Side-chain swaps in a minibinder against a putative amidase domain

A tryptophan carried on a loop is the most distinctive residue of the site studied here. The target is a putative amidase domain-containing protein from Bacillota, of which the sequence shown may be a single domain, and the binder is a helical protein of 90 residues. All structures are predictions, and each verdict on binding comes from evaluating a predicted interface, with nothing measured.

Target sequence: MLKETGYRRKDALLYAKQWALSRNPRYLDFENMGGDCTNFASQCIYAGSGVMNYTPTTGWYYNSGWDRTPSWTGVEYLYKFLVGNRSVGPYAVETEEAGAQPGDIVQLGNADGFYHSPVIVYVSPGHIFVAAHTYDAYMRPLDSYIYEKARFLHIQGVRSW

Starting binder: LSEEELERLSPDKMFKEFEEYLKKKYGKARIESMSDEEFLKAAAKFLRFMFMDFADDPGNSTYAYLASNDAARSRYARHLYRRYKRRRRR

Modelled complex:
């Protein structure tokens, strides 16, 4: 039976602070392959979760650049995994901006779809600040981005066996 | 993809992952005995693992292009092959 283990927001935020302006050598850097933003977001979530989902293709794991799931590095795939995950690993619900907390993910989009996955690192009334790769940022105001739409993924917890 | 773009897509760490893939999937002795055709097929398979599952990600045009374009992946595989041979010859 799956157990709820909680999402350690403090650990995700420490990871974001450590790596927002650099690259963790345990992971491939996807910046020159179209962007590293979702890879970085997944690393932060993993730091707060401690658990991957090793289901082939539809899970959420990273062993290497050639042995990972699309949800680890792809904006839409991460969204679908987090909101649909009823098994091992982190899971989320989509919320309004007011429900977003440090350690959550915001995804930014335009008419063609969602294309960026910043990690929320600080929240105050009317102000959200993020960390991201491509381009590297730490404590960047969310409203300094140019985007047409946003969705907020509130990570509710983590499941493990 | 131009040769310059292929070099940018193959930083040292990406190429090191390709070498580890070959070692894990085939082993040193088999790699050294591979024909050119066998090597190019192995490189193309590595690139499929890297990019194929991302074909419908609208936020990454490079992934989508490589996932949907066999000729582009073949050119990339040939680039990896030439780079591998250069490192072995000095």

At the start, binder helices 2 and 4 meet at that tryptophan, target W66. Other binder side chains lie against target L28, F30 and M33, and the loop after helix 4 reaches target R68, P70 and Y77. Each step alters the baseline, meaning the best design so far, and is compared with it. Swaps are always in the binder.

Step 1. The swaps are F to R at position 49, D to N at 57 and Y to A at 63. F49 rests on target W66, D57 hydrogen-bonds to the backbone of target V75, and Y63 covers target F30 and M33. The variant outperforms in silico and becomes the baseline. R49 still touches W66, bonds to its backbone and forms a salt bridge with target D67. N57 bonds to the target G34 backbone, while A63 only grazes the surface. Arginine plausibly suits an aromatic ring beside an acid, though the three swaps share the credit.

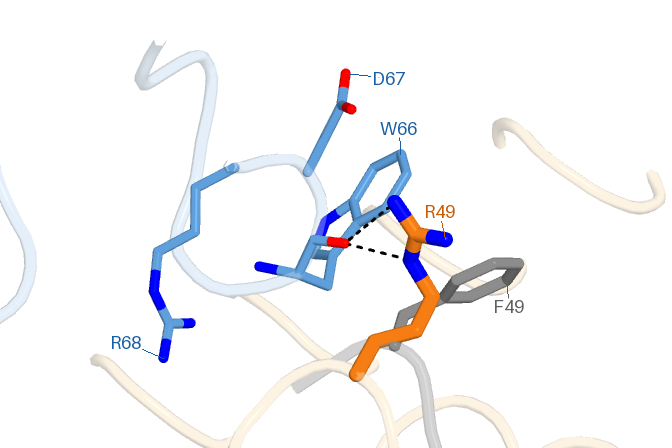
F to R at position 49 beside target W66, D67 and R68, with the old side chain gray, the new one orange and target residues blue. Throughout, dashed lines are the polar contacts of just the one model drawn; the text follows the consensus of the predictions, so the two can differ.

Step 2. M to K at position 14 is paired with R to E at 49. M14 lies against target M33, and R49 engages target W66 and D67. By the model, this variant is far less likely to bind, and it is dropped. No reliable pose emerges, so new contacts cannot be read. Repulsion between E49 and D67, or a lysine charge against nonpolar M33, could be responsible.

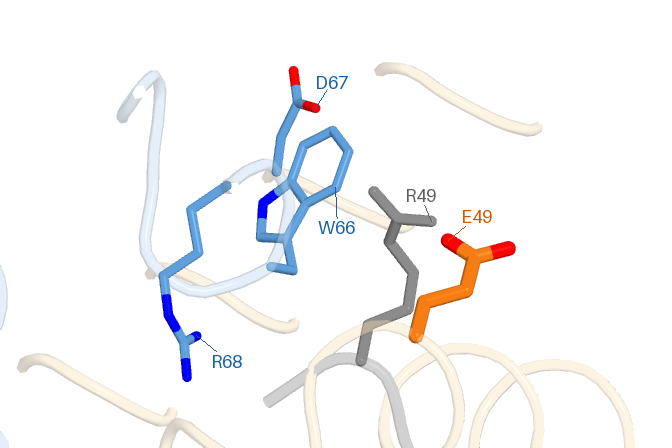
R to E at position 49, overlaid on the baseline pose, with target W66, D67 and R68.

Step 3. This step combines E to Q at position 17, A to V at 44 and R to D at 49. E17 touches target S64 and bonds to the G65 backbone, A44 has no lasting contact, and R49 meets target W66 and D67. The combination underperforms in silico and is not kept. Q17 moves to target L28, and V44 stays clear. D49 touches W66 without the hydrogen bond or salt bridge, which again suggests that an acid is unwelcome near D67.

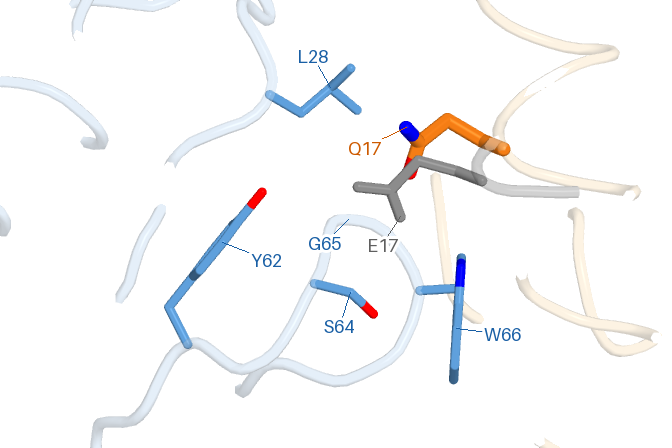
E to Q at position 17, with target L28, S64, G65 and W66.

Step 4. The only swap is Y to F at position 21, where the tyrosine leans on target W66. The model finds the variant more likely to bind, making it the baseline. F21 touches both W66 and target D67, and binder M14 gains contact with W66 as binder K24 and R49 lose theirs. Removing the hydroxyl may let the ring settle better against the tryptophan.

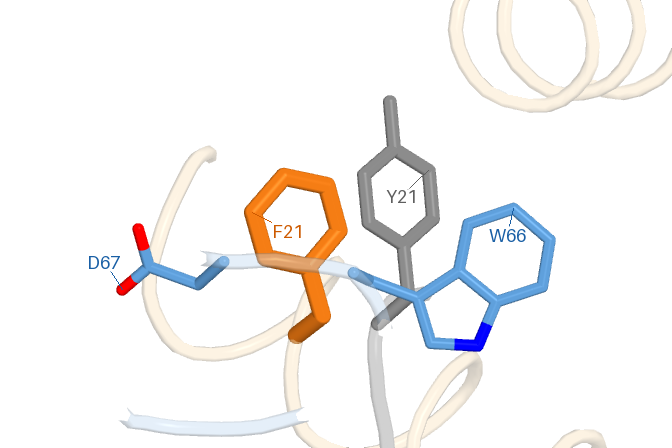
Y to F at position 21, with target W66 and D67.

Step 5. M to T at position 52 accompanies D to S at 53. M52 makes no consistent contact, while D53 forms a salt bridge with target R68, bonds to T73 and touches P70 and Y77. The pair outperforms in silico and is carried forward. T52 rests on target P70, and S53 hydrogen-bonds to R68, T73 and the P70 backbone. A small hydroxyl, able to donate and accept hydrogen bonds, seems to fit this spot well, although T52 may also contribute.

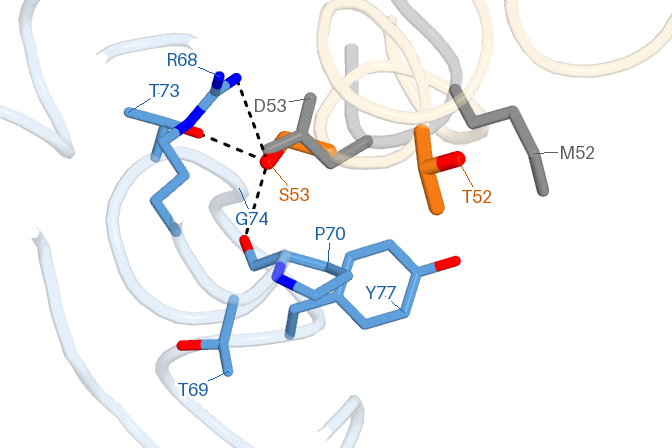
D to S at position 53 and M to T at 52, with target R68, P70, T73 and Y77.

Step 6. The swaps are F to W at position 21, next to target W66, and F to Q at 54, which sits among target F30, M33, G34 and T73. In silico the result underperforms by a wide margin and is discarded. W21 keeps the W66 contact. Q54 still touches F30 and M33, and bonds to T73 and the backbones of target M33 and G35. These bonds may not repay the loss of a nonpolar ring, or W21 may be too bulky.

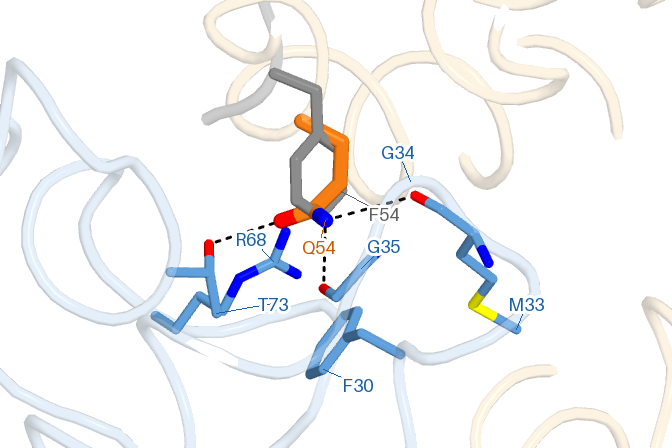
F to Q at position 54, with target F30, M33, G35 and T73.

Step 7. Here S to A at position 10 joins F to L at 46 and F to W at 54. S10 brushes target N32 and M33, F46 lies on target W66, and F54 occupies the patch between target F30 and T73. Binding is much less likely, by the model, so the baseline stands. A10 loses touch, L46 stays on W66, and W54 meets F30, M33 and target R68 but no longer G34 or T73. The pose shifts, perhaps because the larger ring cannot sit where phenylalanine does.

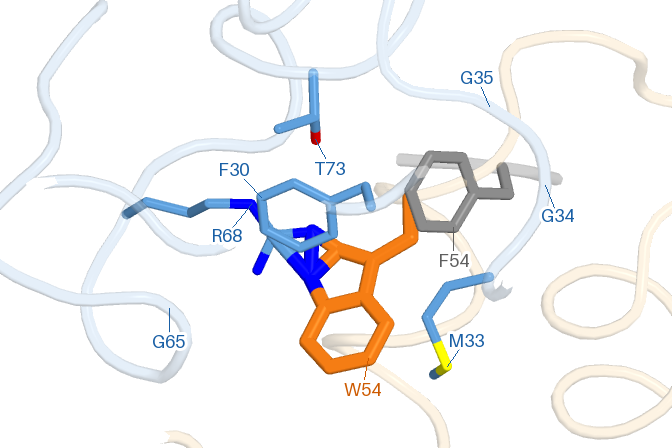
F to W at position 54, with target F30, M33, R68 and T73.

Step 8. R to Y at position 8 is made with P to K at 58. R8 only skims target N32, whereas P58 rests against target Y115. The variant underperforms severely in silico and is set aside. The model cannot place it with confidence, leaving no contacts to explain why. Proline may both stiffen the binder loop and offer Y115 a compact nonpolar surface.

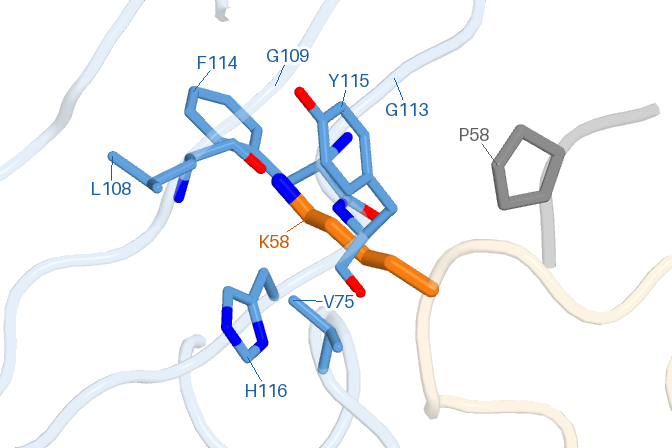
P to K at position 58, overlaid on the baseline pose, with target V75, F114 and Y115.

Step 9. A single swap, S to I at position 53, replaces the serine bonded to target R68, T73 and P70. The model rates this design far less likely to bind, and serine stays. I53 retains only a nonpolar contact with P70. Isoleucine is bulkier and its side chain cannot hydrogen-bond, so it probably leaves the surrounding polar groups without a partner.

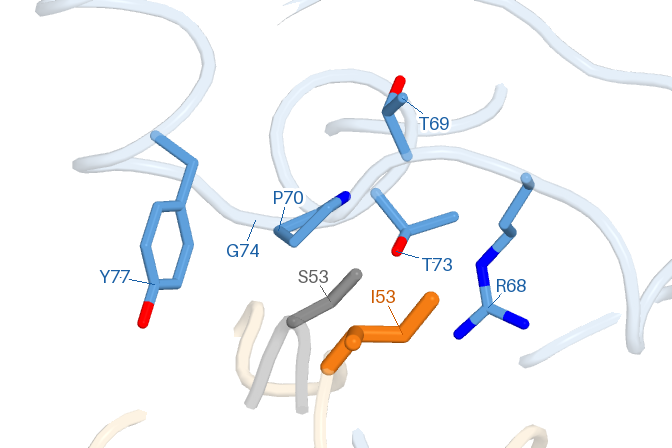
S to I at position 53, with target R68, P70 and T73.

Step 10. The swaps are L to A at position 9, A to F at 55 and N to Y at 57. L9 lightly touches target N32 and M33, A55 grazes target Y77, and N57 bonds to the target G34 backbone. Together they underperform heavily in silico and are not retained. A9 and both new rings make only glancing contact, F55 around target G34 and T73, and Y57 at Y115. The added bulk apparently gains little in exchange for the lost G34 bond.

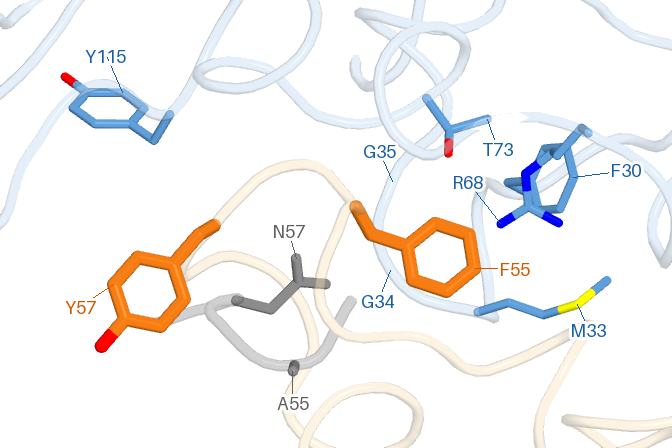
A to F at position 55 and N to Y at 57, with the old binder overlaid on the new pose near target G34, T73 and Y115.

Step 11. E to Q at position 17 is combined with G to E at 59 and S to R at 68. E17 touches target L28 and bonds to the G65 backbone, G59 just reaches target D112, and binder S68 is out of contact. This variant is more likely to bind, by the model, and takes over as baseline. Q17 keeps only L28, E59 lies against target Y115, and the new arginine makes no lasting contact. The added surface at Y115 may help, but no swap is isolated. The same glutamine appears in step 3, so its own value is unclear.

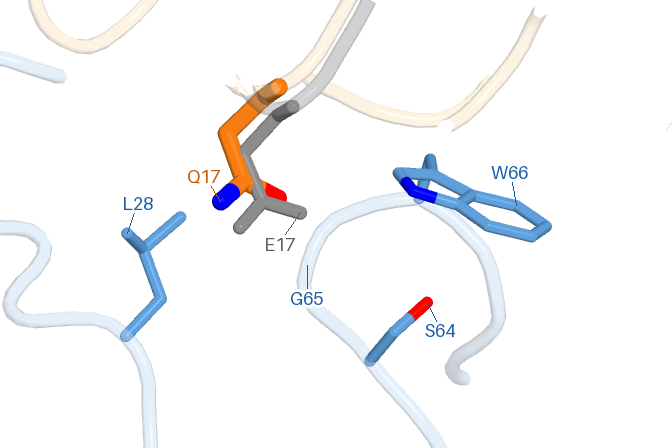
E to Q at position 17, with target L28, S64, G65 and W66.

Step 12. R to M at position 49 changes a side chain whose only steady contact is now target W66. The variant performs about equally in silico, and arginine is retained. M49 touches W66 too. In this baseline, a long side chain against the ring seems sufficient without a positive charge.

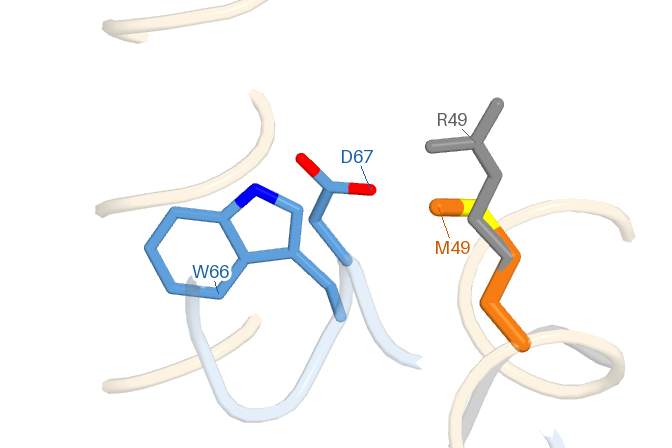
R to M at position 49, with target W66 and D67.

Step 13. This step makes R to K at position 8, Y to F at 26 and D to F at 56. R8 skims target N32, Y26 is out of contact, and D56 brushes target E76 and F114. The model judges binding much less likely, and the baseline is unchanged. K8 and F26 behave like their predecessors, while F56 settles on target Y77. Binder K13 loses target D29 and M33, and binder K25 loses W66, but the contacts do not clearly explain so large a drop.

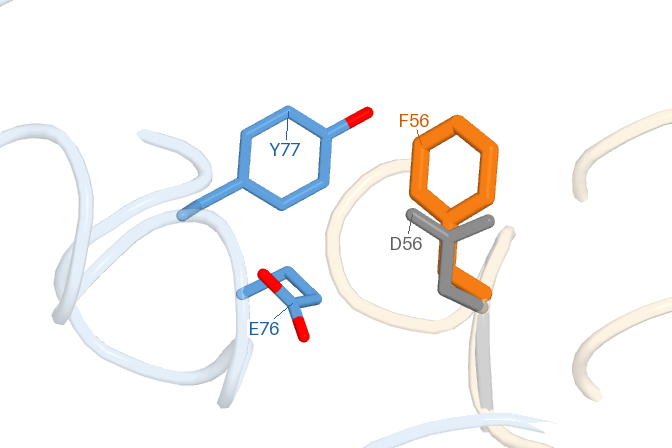
D to F at position 56, with target E76 and Y77.

Step 14. The swaps are M to L at position 14, M to F at 50 and F to L at 54. M14 touches target M33, M50 covers target G65 and W66, and F54 spans target F30, M33, G34 and T73. The design underperforms greatly in silico and is dropped. The pose moves, with L14 reaching target L28 and W66, F50 spreading onto L28, F30 and M33, and L54 keeping only F30 and T73. The ring at 50 may crowd the interface while leucine underfills the space at 54.

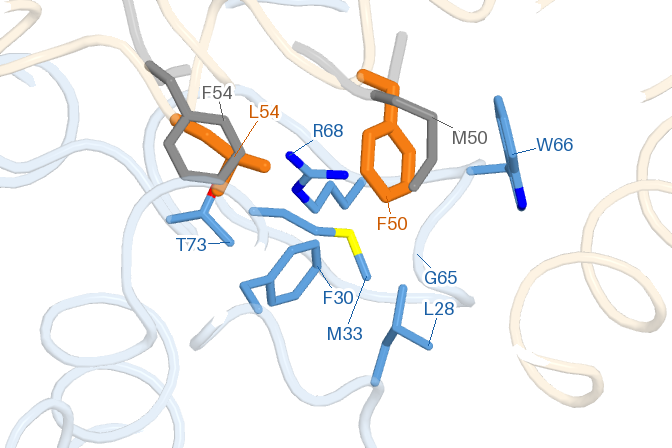
M to F at position 50 and F to L at 54, with target F30, M33, W66 and T73.

Step 15. K to A at position 13 comes with S to D at 53 and A to E at 55. K13 lies across target L28 and M33 and bonds to the D29 backbone, S53 bonds to target R68 and T73, and A55 grazes target Y77. By the model, the variant is far less likely to bind, and it is not adopted. A13 scarcely reaches L28, and E55 makes no steady contact. D53 restores the R68 salt bridge, but binder T52 leaves target P70. Losing the lysine's reach may add to the cost of undoing part of step 5.

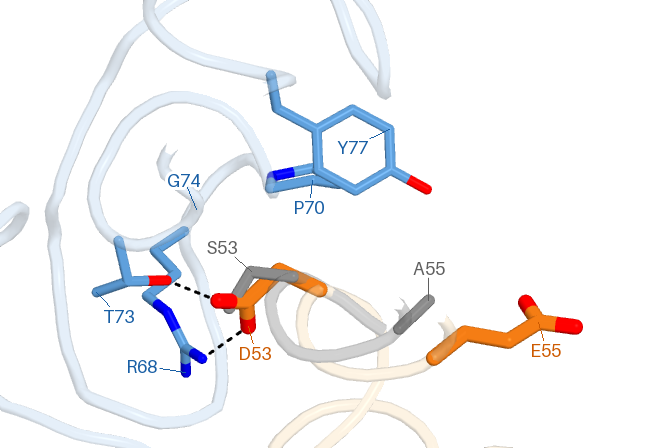
S to D at position 53 and A to E at 55, with target R68, P70, T73 and Y77.

Step 16. F to E at position 21, F to I at 46 and P to Q at 58 are made together. Both phenylalanines flank target W66, and P58 rests on target Y115. The variant underperforms badly in silico and is discarded. Its placement is too uncertain to yield contacts. Stripping aromatic cover from W66, putting an acid near target D67 and loosening the binder loop could each contribute.

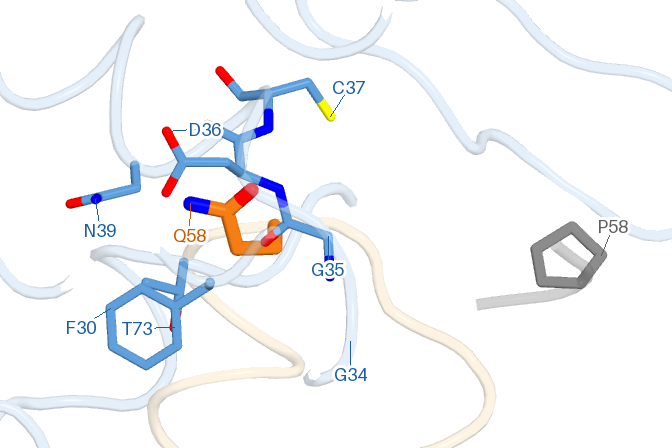
P to Q at position 58, overlaid on the baseline pose, with target F30, G34, G35 and T73.

The best design is that of step 11, which also carries the swaps of steps 1, 4 and 5. By the model, it is far more likely to bind than the starting design, and its interface is predicted with confidence.

Final binder: LSEEELERLSPDKMFKQFEEFLKKKYGKARIESMSDEEFLKAAAKFLRRMFTSFADNPENSTAAYLARNDAARSRYARHLYRRYKRRRRR

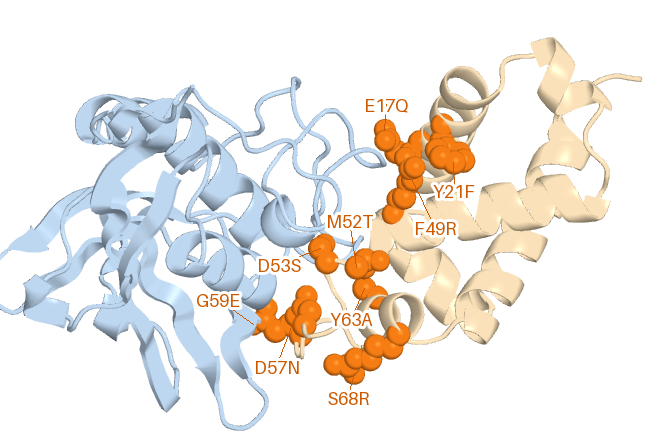
The final complex, with the target pale blue, the binder pale orange and side chains that differ from the start as orange spheres.

The predictions favor enclosing target W66 with binder F21, F46 and M50, flanked by K24, K25 and a long side chain at 49, either arginine or methionine. Phenylalanine is preferred to tyrosine at 21. On the target's L28, F30 and M33 patch, they favor binder K13, M14 and F54, with Q17 alongside. Near target R68, P70 and T73, they favor a small hydrogen-bonding serine at 53 beside T52. Binder N57 supplies a bond to the target G34 backbone, and P58 and E59 cover target Y115.

The predictions disfavor isoleucine at 53. They also weigh against acids at 21 or 49, larger, smaller or polar replacements for F54, new aromatic rings at 55 to 57, and loss of P58, although each of these is seen only in combination with other swaps.